Designing a minibinder against a DUF924 domain-containing protein

A phenylalanine carried on a loop was the most distinctive residue of this otherwise largely helical site. The target was a DUF924 domain-containing protein from Pseudomonadota, and the binder was a helical miniprotein of 75 residues. Every structure and every verdict on binding here came from computation, not from experiment.

Target sequence: MKIAPRDIIDYWYSDRIRACWFSSTPELDREIYNQFAQIWRDASEGRLDGWCDTPEGCLALVILLDQFPRNMFRGKAKSFSTGTQAIAIVRLAIKRGFDKKIDAEQLSFLYLPFMHSENEADKLWVINIDHTTYKEGNY

Starting binder: MTLKELKKYLKILTNYNKLKVYKNKKKRKKGKKEAIKIYKKVKKAVIKGEESKKVAEKIYEAAFNFLVIAKKLDQ

This is the structural model for those sequences.
Amino acid sequence: MKIAPRDIIDYWYSDRIRACWFSSTPELDREIYNQFAQIWRDASEGRLDGWCDTPEGCLALVILLDQFPRNMFRGKAKSFSTGTQAIAIVRLAIKRGFDKKIDAEQLSFLYLPFMHSENEADKLWVINIDHTTYKEGNY
Amino acid sequence: MTLKELKKYLKILTNYNKLKVYKNKKKRKKGKKEAIKIYKKVKKAVIKGEESKKVAEKIYEAAFNFLVIAKKLDQ
């Protein structure tokens, strides 16, 4: 069965899965491994680079490369192995204006690799939650 | 900061990430203030232990996810 960008997005944003985004369970980790480990390997080796031609494809690829390894390879260095690749895709999506074509509710996971980046400019480009210079009171 | 306190903060942020909550403008405004306070408090706290550090990472992700959504919905 060929997995498309929409399949990854519909899975990740389904009510059942989004309820688990901030919870860690072995069952979810195993489920993601069983369904997506092969397509993650394909992505990691560049075979899905054509997905970068569309906003939906970029979002799916970022989720696949940044989020799914954290579930599939929890506790291992491999969980971070495709992080730099995901960051490059985020930069590409922004350069092409794709982030402006993605719904507000989906943008956080497109941008999330920047939060993980060692590059300060990437972190500053995204909403910087740790802005200590931000003035109190007007939220 | 204790694991129990961290789990409490994560639960609060998880609630703000629910569709019915962040779609409500009043709850979204309250949530933005609370998410920023929680993020700053956890970021500055001394956190010991593997499990506590994992929960703290989830707190950062939950706060980030909500604040990006809230900012975009507000312009």

In the starting model, the target's loop phenylalanine, F22, lay against binder N17 from helix 1 and K58, E61, A62 and N65 from helix 3. Binder F64 covered a mostly nonpolar patch made of target S108, Y111, L112, M115 and V126, and the end of helix 3 ran over target A104, E105 and L107. A binder loop added polar contacts, with Y22 hydrogen-bonded to target R18 and K23 paired with target E105. Each design was made from the current lead and compared with it.

Design 1. K71R was predicted to be neutral. The lysine, on binder helix 3, had no persistent contact with the target, whereas the arginine reached target I129. That extra contact apparently counted for little, and the starting binder remained the current lead.

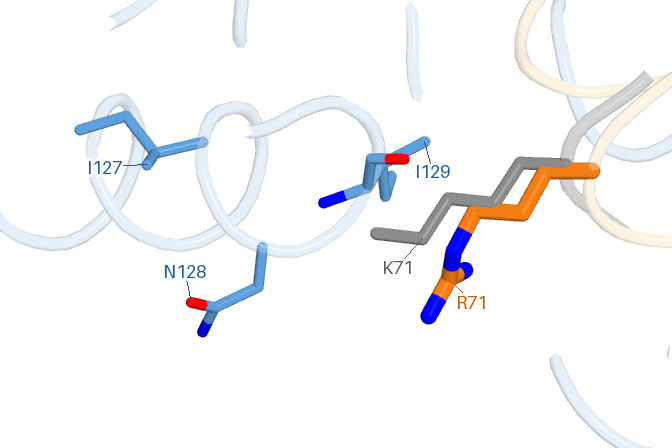
Binder K71R beside target I127, N128 and I129, with the old side chain in gray, the new one in orange and target residues in blue. These views use one predicted model apiece and draw its polar contacts as dashes; the text counts only contacts that most of the models share.

Design 2. V68W ranked worse and was dropped. The valine on helix 3 had rested against target L107 and S108, but the tryptophan version could not be placed with confidence. An indole was probably too bulky for a spot where the helices approached so closely.

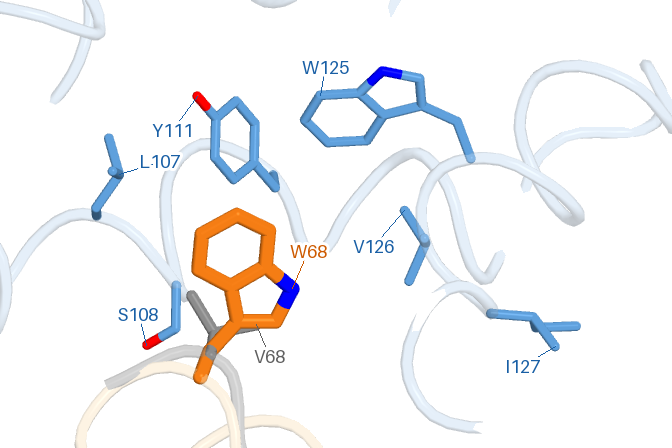
Binder V68W with target L107, S108, Y111 and V126.

Design 3. K71A was predicted to bind better and became the current lead. Neither lysine nor alanine held a steady target contact in this comparison, so direct contacts did not explain the gain. Elsewhere, binder E61 picked up target L112 and binder I69 picked up target A104, while binder N17 slipped off target F22 and binder K20 came near the similarly charged target R18. Alanine, small and favorable in helices, may have let helix 3 settle differently.

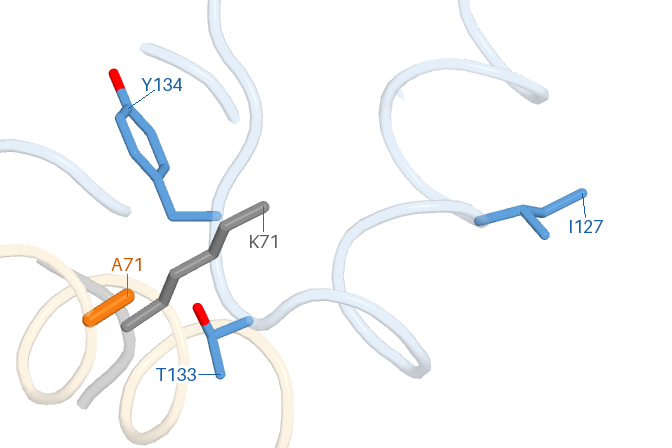
Binder K71A near target I127, T133 and Y134.

Design 4. With K20R the modelled interaction got much weaker, and the lysine stayed. This binder loop residue had lain against target R18 despite their shared positive charge. The arginine version gave no reliable binding arrangement, so the cause was unclear, particularly as the charge was unchanged.

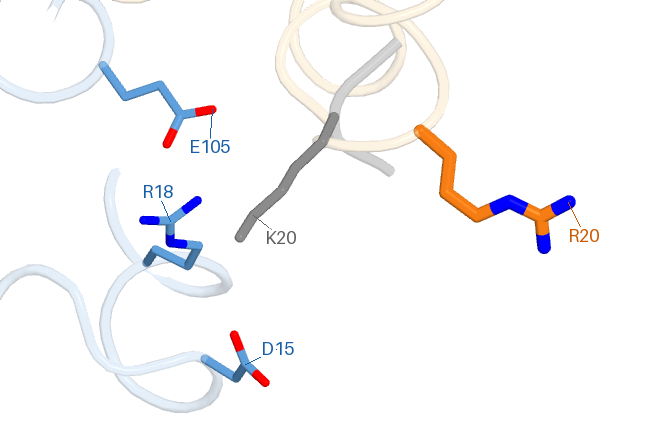
Binder K20R with target D15, R18 and E105.

Design 5. E61N was predicted to be strongly deleterious and was not kept. The glutamate on helix 3 had touched target F22 and L112 and formed a hydrogen bond with target H116. With asparagine, the binder's placement became uncertain. A shorter, uncharged side chain presumably could not supply both the packing and the reach to the histidine.

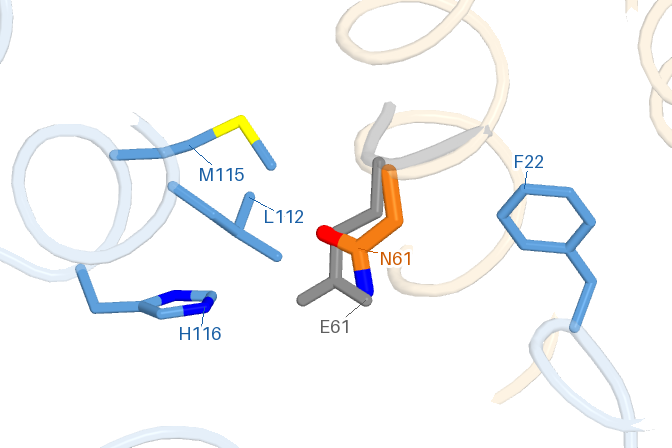
Binder E61N among target F22, L112, M115 and H116.

Design 6. K23Y ranked far worse, leaving the current lead unchanged. The lysine in the binder loop had made a salt bridge with target E105, and no dependable complex emerged with tyrosine. Loss of the charge pair was a plausible cause, though the bulk of the ring may also have mattered.

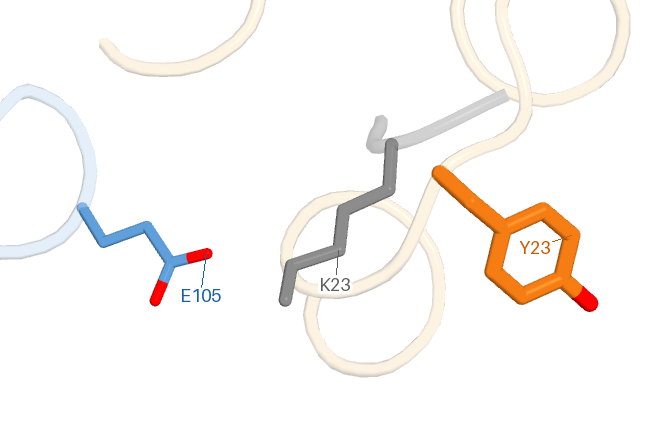
Binder K23Y, laid onto the earlier design's pose, beside target E105.

Design 7. Y22H and K43R together were predicted to bind worse, and neither was retained. Binder Y22 had hydrogen-bonded to target R18 while leaning on target E105; the histidine still leaned on E105 but bonded to it in place of R18. On binder helix 2, R43 grazed target N138 where the lysine had made no steady contact, and K40 met target E136. Losing the link to R18 may have hurt, but the effects of the two changes could not be separated.

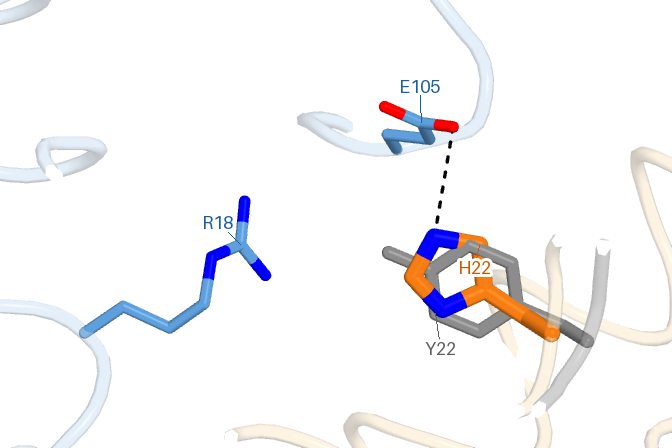
Binder Y22H with target R18 and E105.

Design 8. L73Y was predicted to be severely damaging and was discarded. Near the end of helix 3, the leucine had sat on target A104, a simple nonpolar contact. The tyrosine version had no well-defined position on the target, suggesting that a longer, rigid ring with a polar tip fitted poorly there.

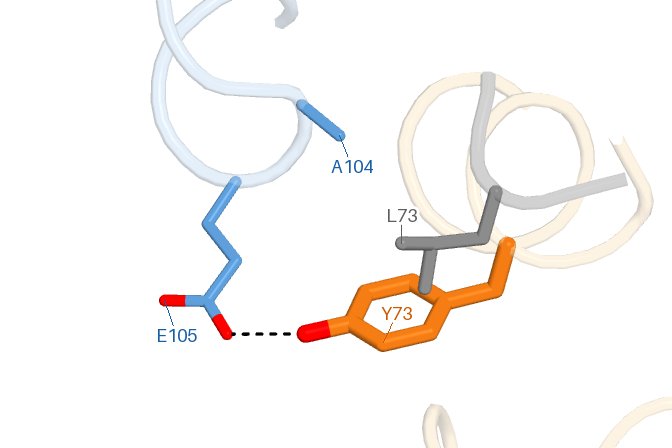
Binder L73Y next to target A104 and E105.

Design 9. F64T made the modelled interaction weaker, so the phenylalanine stayed. Its ring had extended from helix 3 across target S108, Y111, L112, M115 and V126, whereas threonine reached only L112 and M115. The small, partly polar side chain probably left too much of this hydrophobic patch uncovered, and a new contact between binder K20 and target E105 did not compensate.

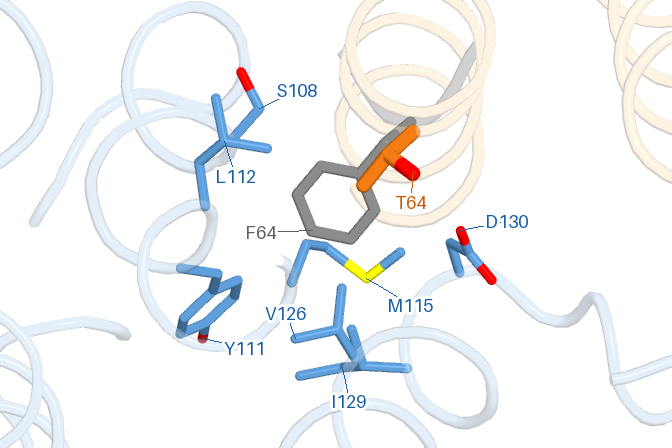
Binder F64T facing target S108, Y111, L112, M115 and V126.

Design 10. N17L combined with K20R ranked better, and both passed into the current lead. On helix 1, N17 had been only brushing target R18 and F22; leucine packed against the F22 ring, a natural partner for a nonpolar side chain. Binder R20 remained near target R18 but formed a salt bridge with target E105. Meanwhile binder K23 lost its own bridge to E105, and binder E61 and N65 came off target F22. Since K20R alone had ranked far worse, the leucine appeared to make the arginine workable. N17L was never tried alone, so whether the arginine added anything remained open.

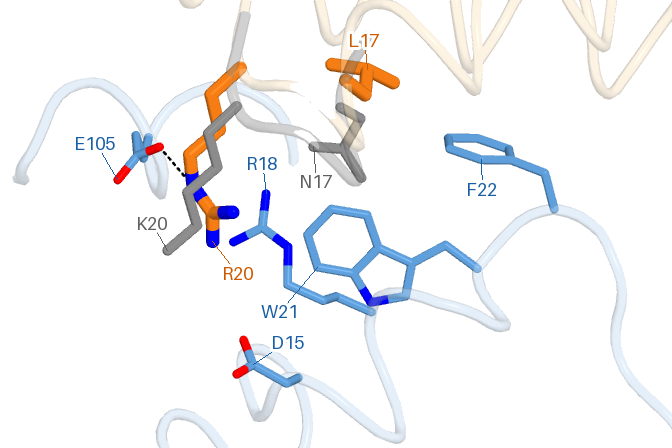
Binder N17L and K20R with target D15, R18, W21, F22 and E105.

Design 11. Y22N with F64L was predicted to bind far worse and was set aside. In the current lead, binder Y22 both contacted and hydrogen-bonded to target E105, and binder F64 lay on target Y111, L112, M115, V126 and I129. Once both rings were replaced, the binder could not be positioned reliably. Smaller side chains likely gave up packing at both places, but either change could have dominated.

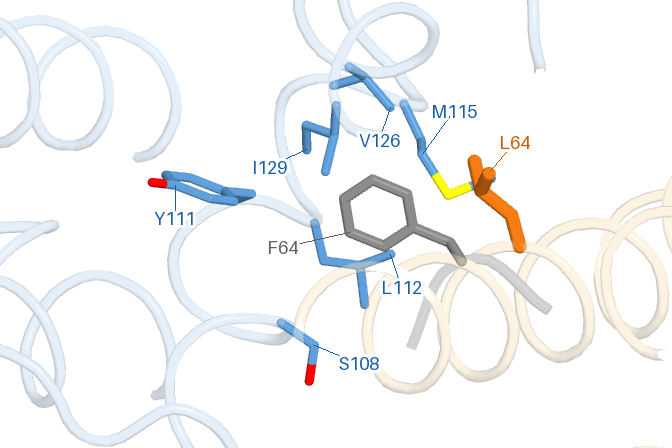
Binder F64L, laid onto the earlier design's pose, with target Y111, L112, M115, V126 and I129.

Design 12. E61Q plus F64N ranked far worse, and the current lead stood. Binder E61 had formed a salt bridge with target R70, alongside its hydrogen bond to H116 and contact with L112. Glutamine removed that charge, while asparagine offered a polar amide to the hydrophobic patch that binder F64 had covered. No trustworthy complex resulted, and both changes were plausible causes.

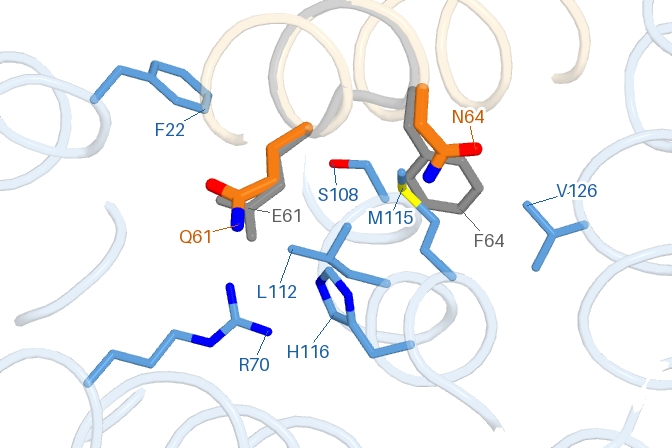
Binder E61Q and F64N, laid onto the earlier design's pose, with target R70, L112, M115, H116 and V126.

Design 13. L10A was predicted to be deleterious and was not carried forward. This helix 1 leucine had only skimmed target F22, and alanine made no lasting contact, although binder K58 gained a hydrogen bond to the F22 backbone. So marginal a loss hardly explained the result; the leucine may have helped hold the binder's own helices together.

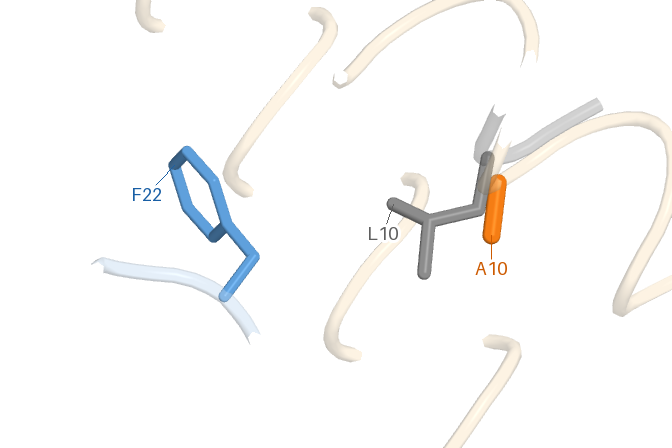
Binder L10A near target F22.

Design 14. With N65V the modelled interaction got stronger, and this design became the current lead. The asparagine on helix 3 had touched target S108 and hydrogen-bonded to it. Valine gave up the bond but packed against both S108 and target F109, suggesting that nonpolar contact was worth more here. Binder K23 also regained its salt bridge with target E105, and binder E61 settled against target F22 and H116, while binder L17 left F22.

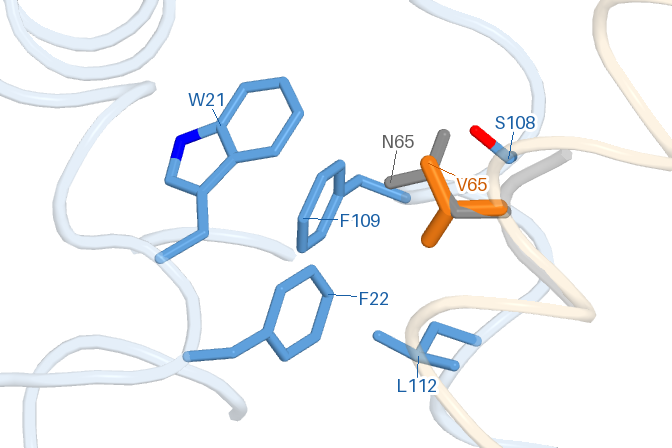
Binder N65V among target W21, F22, S108, F109 and L112.

Design 15. K72R was predicted to be tolerated, with no advantage, so the lysine stayed. Near the end of helix 3, it had lain along target A104 and L107. Arginine kept A104 and hydrogen-bonded to the backbone of target D99 and I102, and the backbone of binder V65 bonded to target S108. These gains may have been offset by the lost packing on L107 and between binder E61 and target H116.

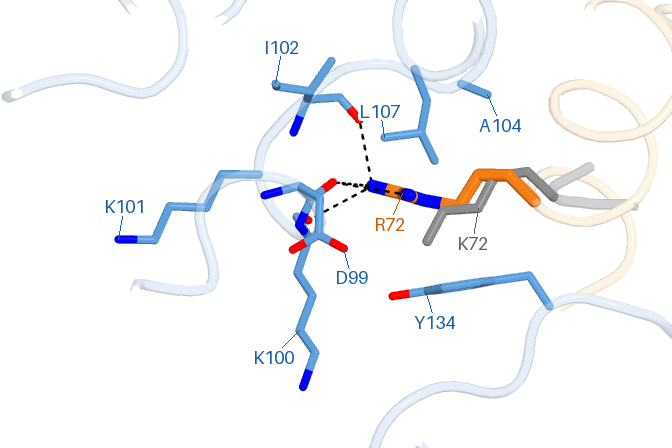
Binder K72R with target D99, I102, A104 and L107.

Design 16. T14F ranked worse and was dropped. The threonine on helix 1 had touched target F22; phenylalanine extended that contact to target A19 and C20, and binder L17 returned to F22. The contacts did not account for the decline, though the large ring may have crowded this edge of the site.

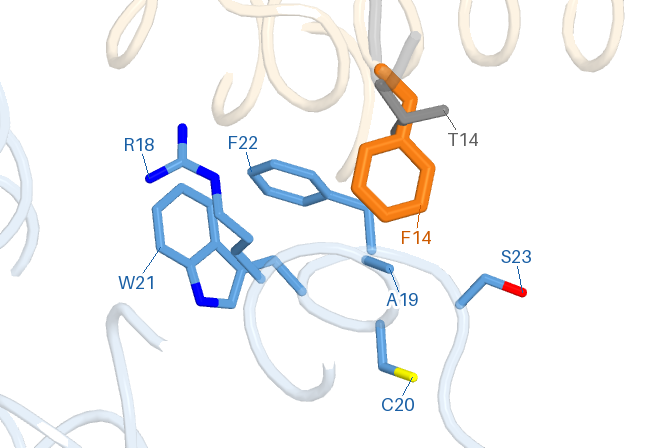
Binder T14F beside target A19, C20, W21 and F22.

Design 17. F64Y was predicted to bind worse and was not adopted. Tyrosine still covered target Y111, L112, M115 and V126 but lost target S108, while binder L17 regained target F22. The added hydroxyl was probably costly to bury in this nonpolar patch, or nudged the ring out of its preferred position.

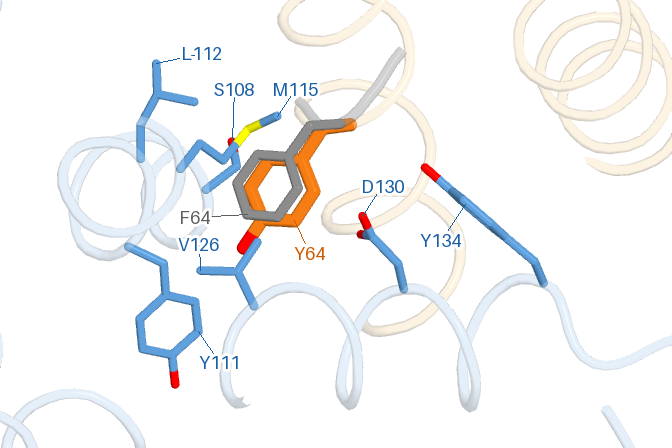
Binder F64Y against target S108, Y111, L112, M115 and V126.

The best overall was design 14, which carried N17L, K20R, N65V and K71A. It ranked far better than the starting binder, and its interface was predicted with confidence.

Final binder: MTLKELKKYLKILTNYLKLRVYKNKKKRKKGKKEAIKIYKKVKKAVIKGEESKKVAEKIYEAAFVFLVIAAKLDQ

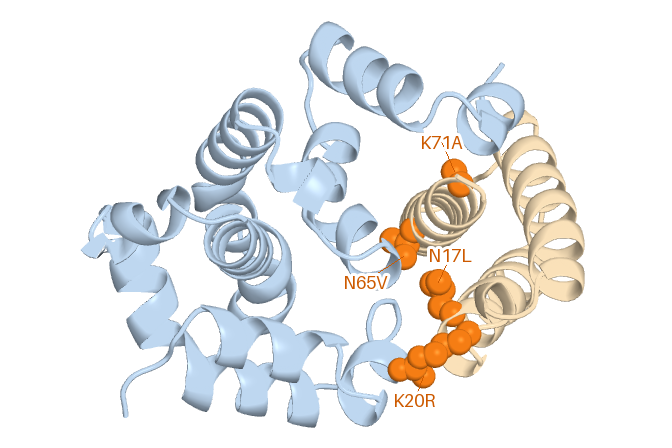
The final complex, with the target in pale blue, the binder in pale orange and the side chains changed by N17L, K20R, N65V and K71A as orange spheres.

Against this target, the predictions favored a closely fitted, largely nonpolar face on binder helix 3. Position 64 did best with phenylalanine over target Y111, L112, M115 and V126, ahead of both threonine and tyrosine. Compact valines suited binder positions 65 and 68 around target S108, while binder I69, K72 and L73 covered target A104. Alanine was preferred to lysine or arginine at binder position 71, where it finally touched target T132. The main polar residue on this face was binder E61, whose length and negative charge appeared to suit target R70 and H116.

Around that core, the favored design enclosed target F22 with binder T14, K58, E61 and A62. In the binder loop, Y22 hydrogen-bonded to target R18 and E105, K23 paired with E105, and R20 paired with target D15, although that arginine was favored only in company with binder L17. The predictions argued against large aromatics at binder positions 14, 23, 68 and 73, against trimming binder L10, and against a short neutral residue in place of binder E61. Added contacts alone did not ensure a better rank: the models favored side chains whose size and polarity matched the surface beneath them.